# Mutating a nanobody against a Toprim domain-containing protein

A phenylalanine in the N-terminal loop stands out among the glutamates and lysines of this site on the target, a Toprim domain-containing protein from Bacillaceae. All structures and outcomes here came from computer predictions assessed where the two proteins meet, and none was measured.

Target sequence: MAKVFSEKVILVEGRSDKLKLLTILAEATEIVCTNGTISNVKLEEILSPLEELPIYAFLDSDKSGEQIRSVVRKVYPEAIHLYTNPVYGEVANTPLDVLASILQRAKIKVKKEFLS

Starting nanobody: QVQLVESGGGLVQAGGSLRLSCAVSGRTSNIYALGWFRQAPGKEREFVAGILWKRGRTYVADSAKGRFTISRDNAKNSVYLQMDSLKPEDTALYYCAAKQIRRYPDGSGWESTIYWGQGTQVTVSS

Predicted complex (target, then binder):
Amino acid sequence: MAKVFSEKVILVEGRSDKLKLLTILAEATEIVCTNGTISNVKLEEILSPLEELPIYAFLDSDKSGEQIRSVVRKVYPEAIHLYTNPVYGEVANTPLDVLASILQRAKIKVKKEFLS
Amino acid sequence: QVQLVESGGGLVQAGGSLRLSCAVSGRTSNIYALGWFRQAPGKEREFVAGILWKRGRTYVADSAKGRFTISRDNAKNSVYLQMDSLKPEDTALYYCAAKQIRRYPDGSGWESTIYWGQGTQVTVSS
């Protein structure tokens, strides 16, 4: 973490989700991948270094994503949950302009080329 | 609301040392990080050093590594920048900064605010 004044943490499921969001983001953001992690202990290990930051959970709309959200709600009850449109199902399948809109509504800055 | 007051600037010869202080007051409970930035005439403000409020982890810019040390005194609500081996290129107006975070009331996202001090001048003569 080179940026002590980082703004937010976004929890995603995998690397493809992370790379897609990095294309869009215009502010310092720590993006953390669960890589299928669903236990309280494992989630705390991943997030405990970042617990001072505001946490967003941007996970898929499927059963796997909901299992991870359930754990996040228990461990980090103040986390903000972001959802893609059910028609896309997954963050990785969501068009960049739609992802940018979701991030903007959550007060996360996005790059100029994604502002309509 | 957070107030920041810097002190300790001045004129010093190259190779010398200065210690900057930043007194922090007001609503400090939601502070995420404190740090020092500097701005030389005609240049953009740049990060110098920072410290996380809770964990105390420190960060120092590459240009200052090995020469500058940031610290915090919890009892006095103060943050310090110890500057050693000063160079003429360190000449700048030094600002204390605090980043506060809180959730929007409607839960839509997180609001962050950066508070700045008035700055203290550091001048390093050759």
């Amino acid at each position: 973490m080179a940026k002590v004044f980082s703004e937010k943490v976004i929890l995603v499921e995998g690397r493809s989700d992370k790379l897609k969001l990095l294309t869009i983001l215009a502010e310092a953001t720590e993006i953390v991948c669960t890589n299928g992690t669903i236990s309280n202990v494992k989630l705390e290990e991943i997030l405990s270094p970042l617990e001072e930051l505001p946490i967003y959970a941007f996970l898929d709309s499927d059963k796997s994503g909901e299992q991870i959200r359930s754990v996040v709600r228990k461990v980090y009850p103040e986390a903000i949950h972001l959802y893609t449109n059910p028609v896309y199902g997954e963050v990785a399948n969501t068009p960049l302009d739609v992802l940018a809109s979701i991030l903007q509504r959550a007060k996360i800055k996005v790059k100029k080329e994604f502002l309509s | 609301q957070v107030q920041l007051v810097e002190s300790g600037g001045g004129l010093v010869q190259a190779g010398g040392s200065l210690r900057l202080s930043c007194a922090v007051s007001g609503r400090t409970s939601n502070i995420y990080a404190l740090g020092w930035f500097r701005q030389a005439p005609g240049k953009e403000r740049e990060f110098v050093a920072g410290i996380l409020w809770k964990r105390g982890r420190t960060y120092v810019a590459d240009s200052a590594k090995g020469r500058f040390t940031i610290s915090r005194d919890n009892a006095k609500n103060s943050v310090y920048l110890q500057m050693d081996s000063l160079k003429p290129e360190d000449t700048a107006l030094y600002y204390c900064a605090a980043k506060q975070i809180r959730r929007y009331p409607d839960g839509s996202g997180w609001e962050s605010t950066i508070y700045w001090g008035q700055g203290t001048q550091v001048t390093v003569s050759s």

Each round mutated the best design so far, called the template. Residues are numbered sequentially along each chain, without an antibody numbering scheme.

## 1. L34Y and G109Y

The first round paired L34Y in CDR1 with G109Y in CDR3 and left the score essentially unchanged. Neither the starting nanobody nor this variant could be placed reliably on the target, so no contacts could be assigned to the tyrosines. The starting design remained the template.

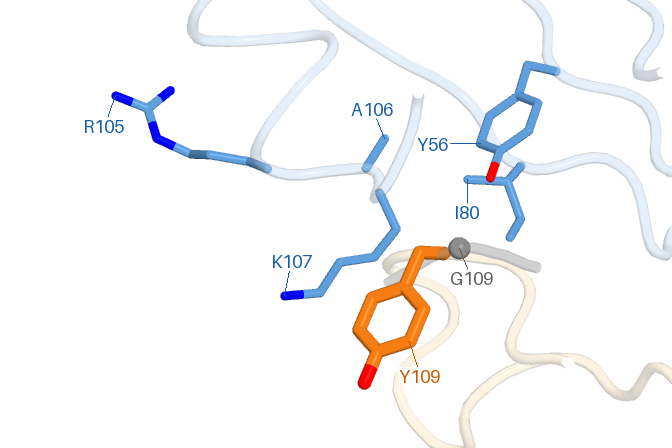
G109Y is shown with target Y56, I80, R105, A106 and K107, with the old side chain gray, the new one orange and target residues blue. These views use one predicted model apiece and draw its polar contacts as dashes; a bond that most other predictions lack is treated as absent in the text.

## 2. K54Y

With K54Y in CDR2, the modelled interaction became weaker. An aromatic ring replaced a flexible, positively charged side chain, but the binding position was uncertain both before and after, leaving the decline unexplained.

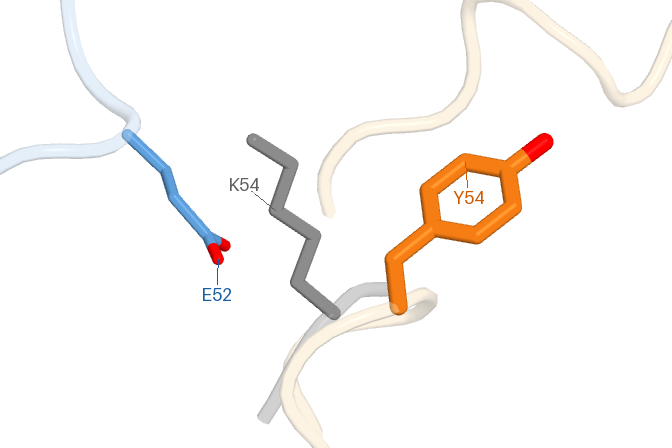
K54Y is shown with target E52.

## 3. R103Y and G109A

The CDR3 mutations R103Y and G109A gave a design that was inferior by the score. The pair removed a charge and restricted a flexible backbone position. No dependable binding mode emerged, and the two effects could not be separated.

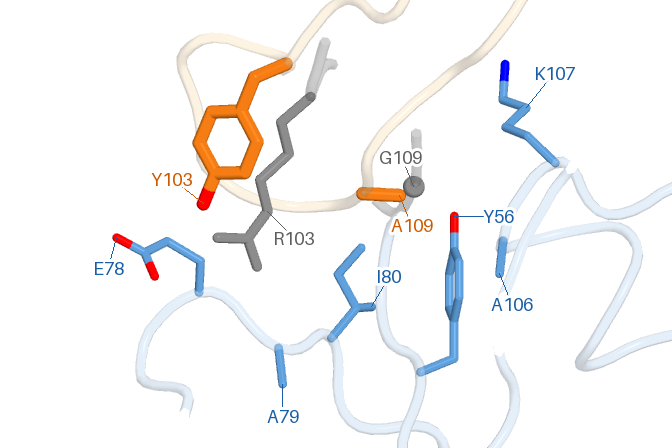
R103Y and G109A appear with target Y56, E78, A79, I80, A106 and K107.

## 4. K99F and I101L

Combining K99F and I101L in CDR3 made little difference to the score. Trading a charge for a ring and reshaping a nearby aliphatic side chain left the nanobody's placement unresolved, and neither mutation was kept.

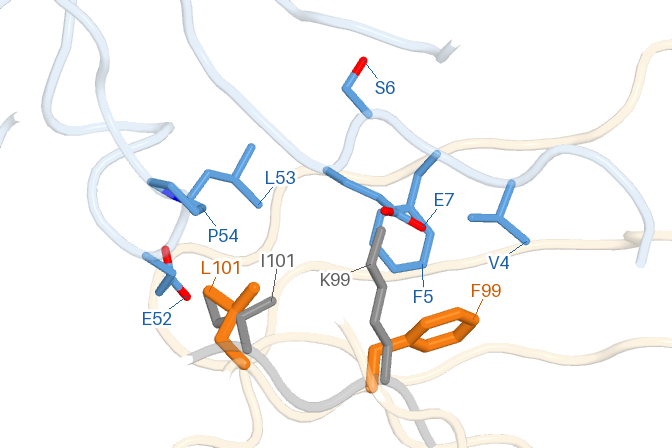
K99F and I101L are drawn with target V4 to E7 and E52 to P54.

## 5. A33Y and R103H

A33Y in CDR1, together with R103H in CDR3, weakened the modelled interaction. One added bulk and the other removed most of a positive charge, but there were no trustworthy contacts to show which mattered.

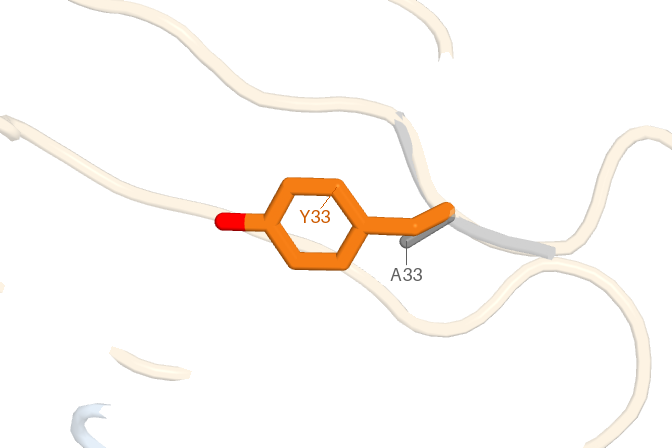
A33Y is shown with the old binder laid onto the new pose and no target residue close enough to draw.

## 6. G107F

The CDR3 variant G107F was inferior to the template by the score. Phenylalanine is much larger than glycine and allows fewer backbone conformations, although the still uncertain complex offered no specific explanation.

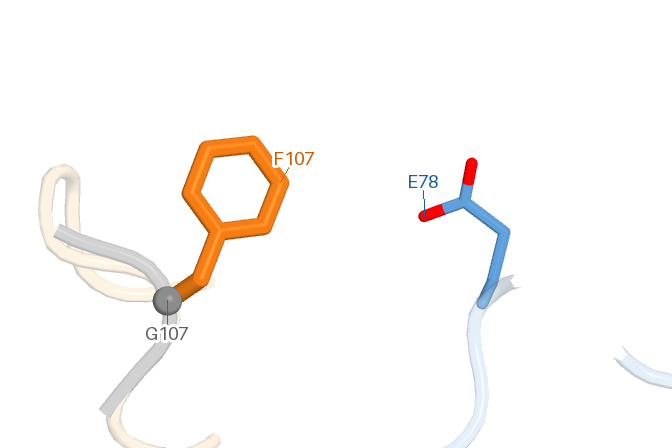
G107F is shown with target E78.

## 7. Y104S

Y104S in CDR3 strengthened the modelled interaction and was carried forward. The nanobody now adopted a well-defined position, with its S104 resting against target K107. The small polar side chain may have let the loop settle where a tyrosine ring did not fit.

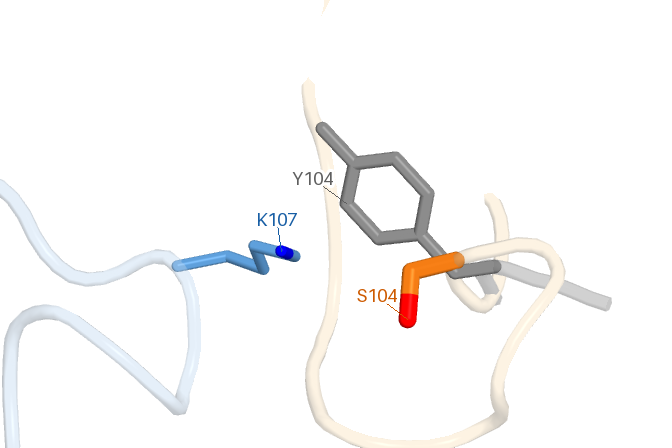
Y104S is shown with target K107.

## 8. A97K

Introducing A97K at the base of CDR3 made the design inferior by the score. Binder A97 had only grazed target F5, and with lysine there the binding mode became uncertain. One possible cause was the placement of a second positive charge close to binder K99, beside a hydrophobic ring.

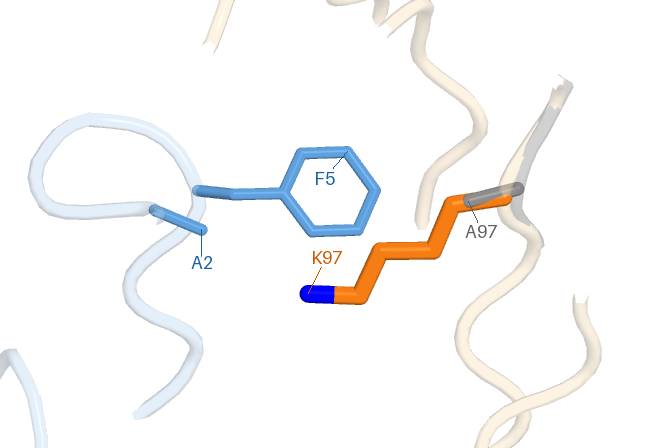
A97K is shown with target A2 and F5, with the variant laid onto the earlier design's pose.

## 9. G109L

After G109L in CDR3, the modelled interaction was far weaker. The glycine had brushed target Y56, I80, A106 and K107, whereas the leucine variant could not be positioned reliably. This suggested that the loop passed too close to the target to accommodate a bulky side chain. The neutral result with tyrosine in round 1 came from a template with no settled fit to lose.

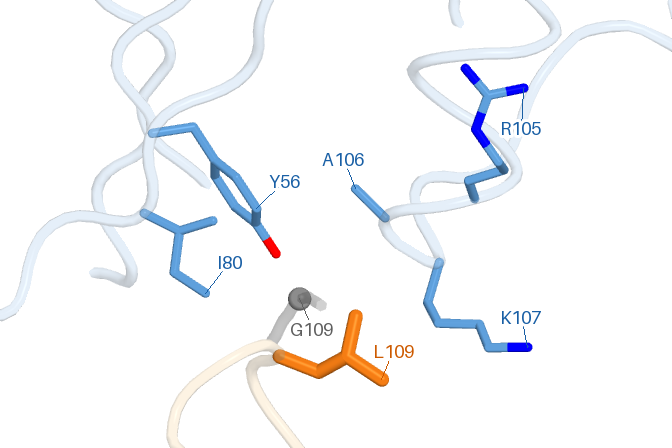
G109L appears with target Y56, I80, R105, A106 and K107.

## 10. I101V

The CDR3 mutation I101V scored about level with the template and was not retained. Isoleucine had lain against target E7 and P54, while the shorter valine reached only P54. Elsewhere, binder Y32 and L52 gained contact with target E52, and binder R55 formed a salt bridge with target E51, perhaps offsetting the loss.

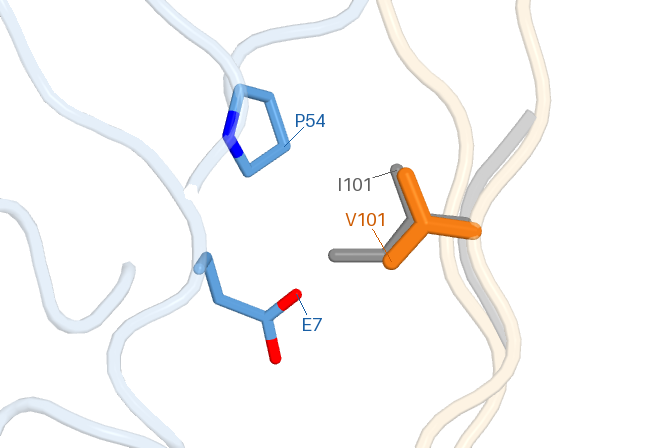
I101V is shown with target E7 and P54.

## 11. S108Y

S108Y in CDR3 proved inferior by the score. The serine had formed a hydrogen bond to the backbone of target R105, and the variant had no clear placement. Tyrosine also carries a hydroxyl, but probably held it too far out to preserve that bond.

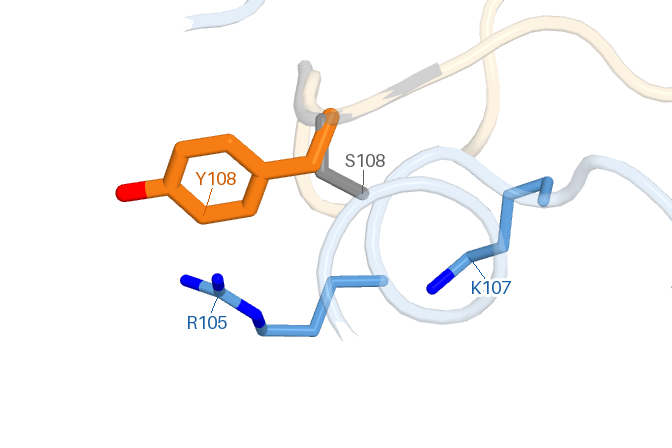
S108Y is drawn with target R105 and K107.

## 12. R103A

The modelled interaction weakened when CDR3 received R103A. The arginine had made a salt bridge with target E78, hydrogen-bonded to its backbone and leaned on target I80. Alanine has neither the charge nor the reach for these roles, which may explain why the complex became poorly defined.

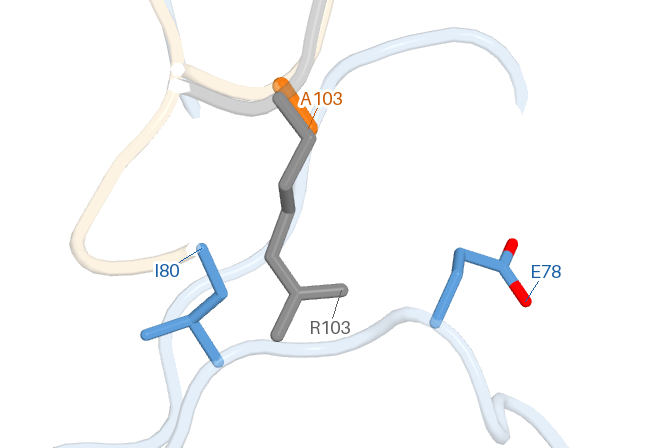
R103A is shown with target E78 and I80.

## 13. G109D

G109D in CDR3 was far inferior by the score. As with leucine, the glycine's light contact with target Y56, I80, A106 and K107 gave way to an uncertain binding mode, even though aspartate might have paired with K107. Losses with both a hydrophobic and an acidic residue pointed to limited space or a need for glycine's flexibility.

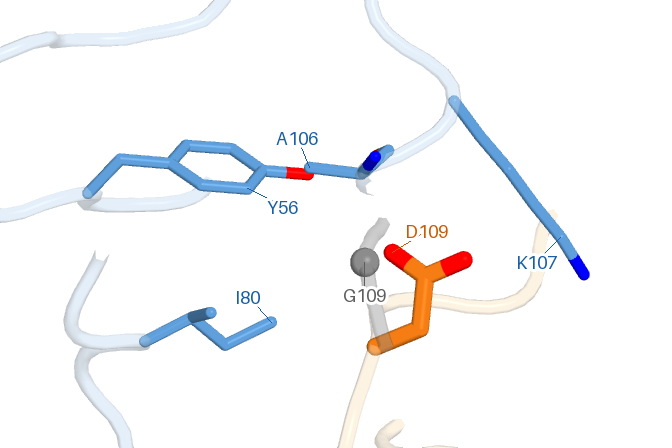
G109D appears with target Y56, I80, A106 and K107.

## 14. R57L and W110E

Together, R57L in CDR2 and W110E in CDR3 made the modelled interaction much weaker. Binder R57 had contacted target P49 and E51 and hydrogen-bonded to the P49 backbone. Binder W110 had covered target P54, Y56, E78 and I80, with backbone hydrogen bonds to target K8 and Y56.

The variant had no reliable placement. Replacing a broad ring with an acid on a largely hydrophobic patch was plausibly costly, but neither mutation was tested alone.

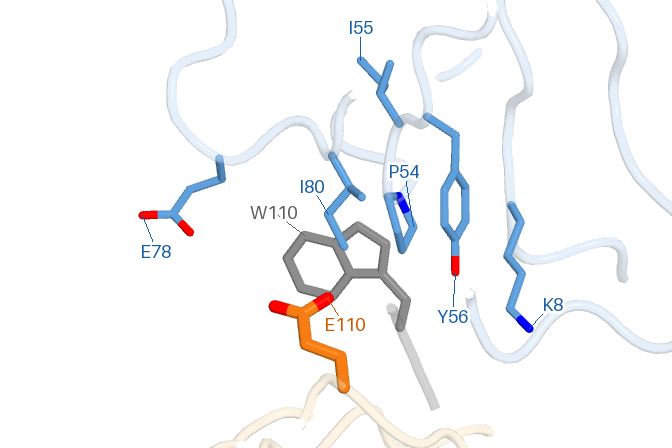
W110E is shown with target K8, P54, I55, Y56, E78 and I80, with the variant laid onto the earlier design's pose.

## 15. N30S and K99L

N30S in CDR1 and K99L in CDR3 produced a design far superior by the score, and both joined Y104S in the template. Binder position 30 made no persistent target contact with either side chain. At position 99, leucine kept the lysine's packing against target F5 and E7 but gave up its hydrogen bond to the F5 backbone.

Binder A97 now pressed against target F5, binder Y32 met target E52, and binder S112 hydrogen-bonded to target K8. A nonpolar neighbour may have suited the F5 ring better, although a contribution from N30S could not be excluded. K99F had brought no gain in round 4, but differed in shape, accompanying mutation and template.

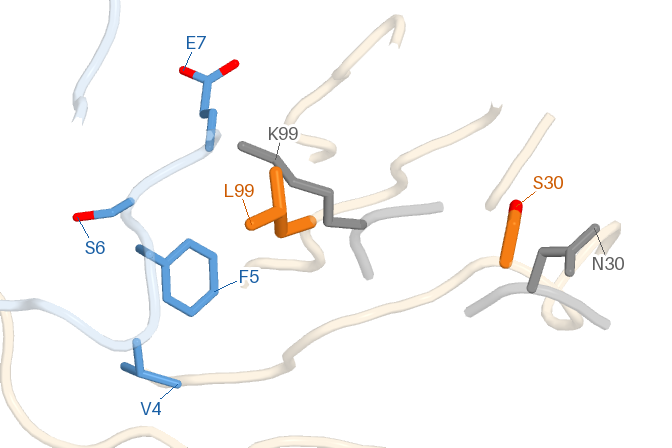
K99L and N30S are shown with target V4, F5, S6 and E7.

## 16. A97K

Repeated on the updated template, A97K made the modelled interaction far stronger and was kept. Like the alanine, the lysine lay against target F5, presumably through its longer hydrocarbon stem. Binder F47 gained contact with F5, binder L52 met target E51, and binder Y32 hydrogen-bonded to the E51 backbone. Contacts of binder Y32 with target E52 and binder I114 with F5 were lost.

Only N30S and K99L distinguished this template from that of round 8. The reversal therefore suggested that lysine suited position 97 once the nearby charge at 99 was gone.

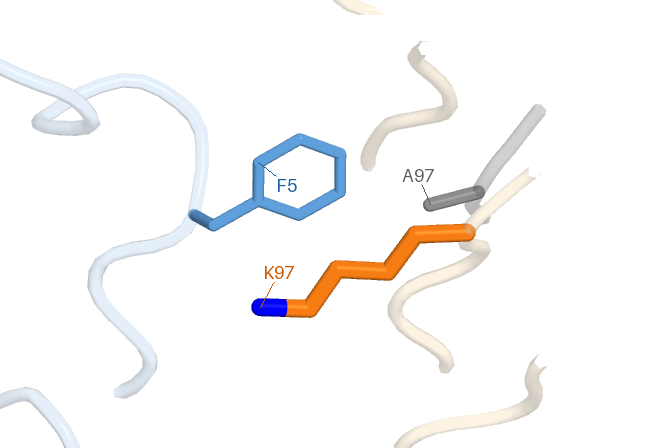
A97K is shown with target F5.

## The resulting design and the target's preferences

The best design came from round 16 and carried N30S, A97K, K99L and Y104S. It was far superior to the start by the score, and its interface was predicted with confidence.

Final sequence: QVQLVESGGGLVQAGGSLRLSCAVSGRTSSIYALGWFRQAPGKEREFVAGILWKRGRTYVADSAKGRFTISRDNAKNSVYLQMDSLKPEDTALYYCKALQIRRSPDGSGWESTIYWGQGTQVTVSS

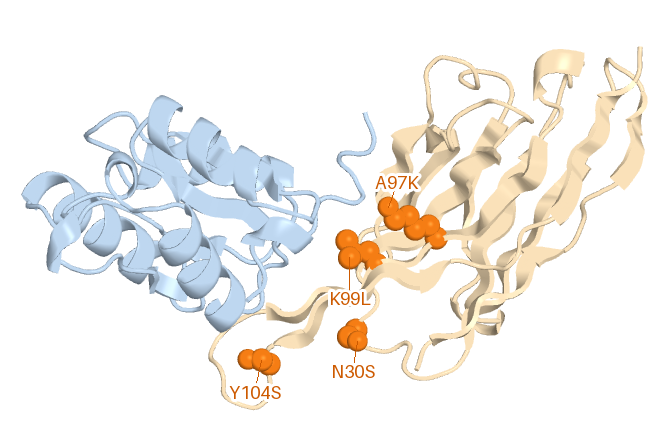
The whole final complex is shown with the target pale blue, the binder pale orange and the side chains that differ from the start as orange spheres.

The predictions favored enclosing target F5 in nonpolar surface, supplied by binder A33, framework F37 and F47, L99 and probably the stem of K97. Target E51 and E52 were matched by positive charge, with binder R55 bridging to both and R57 to E51, while binder Y32 hydrogen-bonded to the adjacent backbone.

In CDR3, the favored arrangement placed a large aromatic residue at 110 over target P54 and Y56, isoleucine or valine at 101 against P54, and arginine at 103. Small polar serines suited positions 104, 108 and 112, the last hydrogen-bonding to target E7 and K8, and glycine suited 109. The predictions disfavored tyrosine at 104 or 108, leucine or aspartate at 109, alanine at 103, the combined loss of R57 and W110, and lysines at both 97 and 99.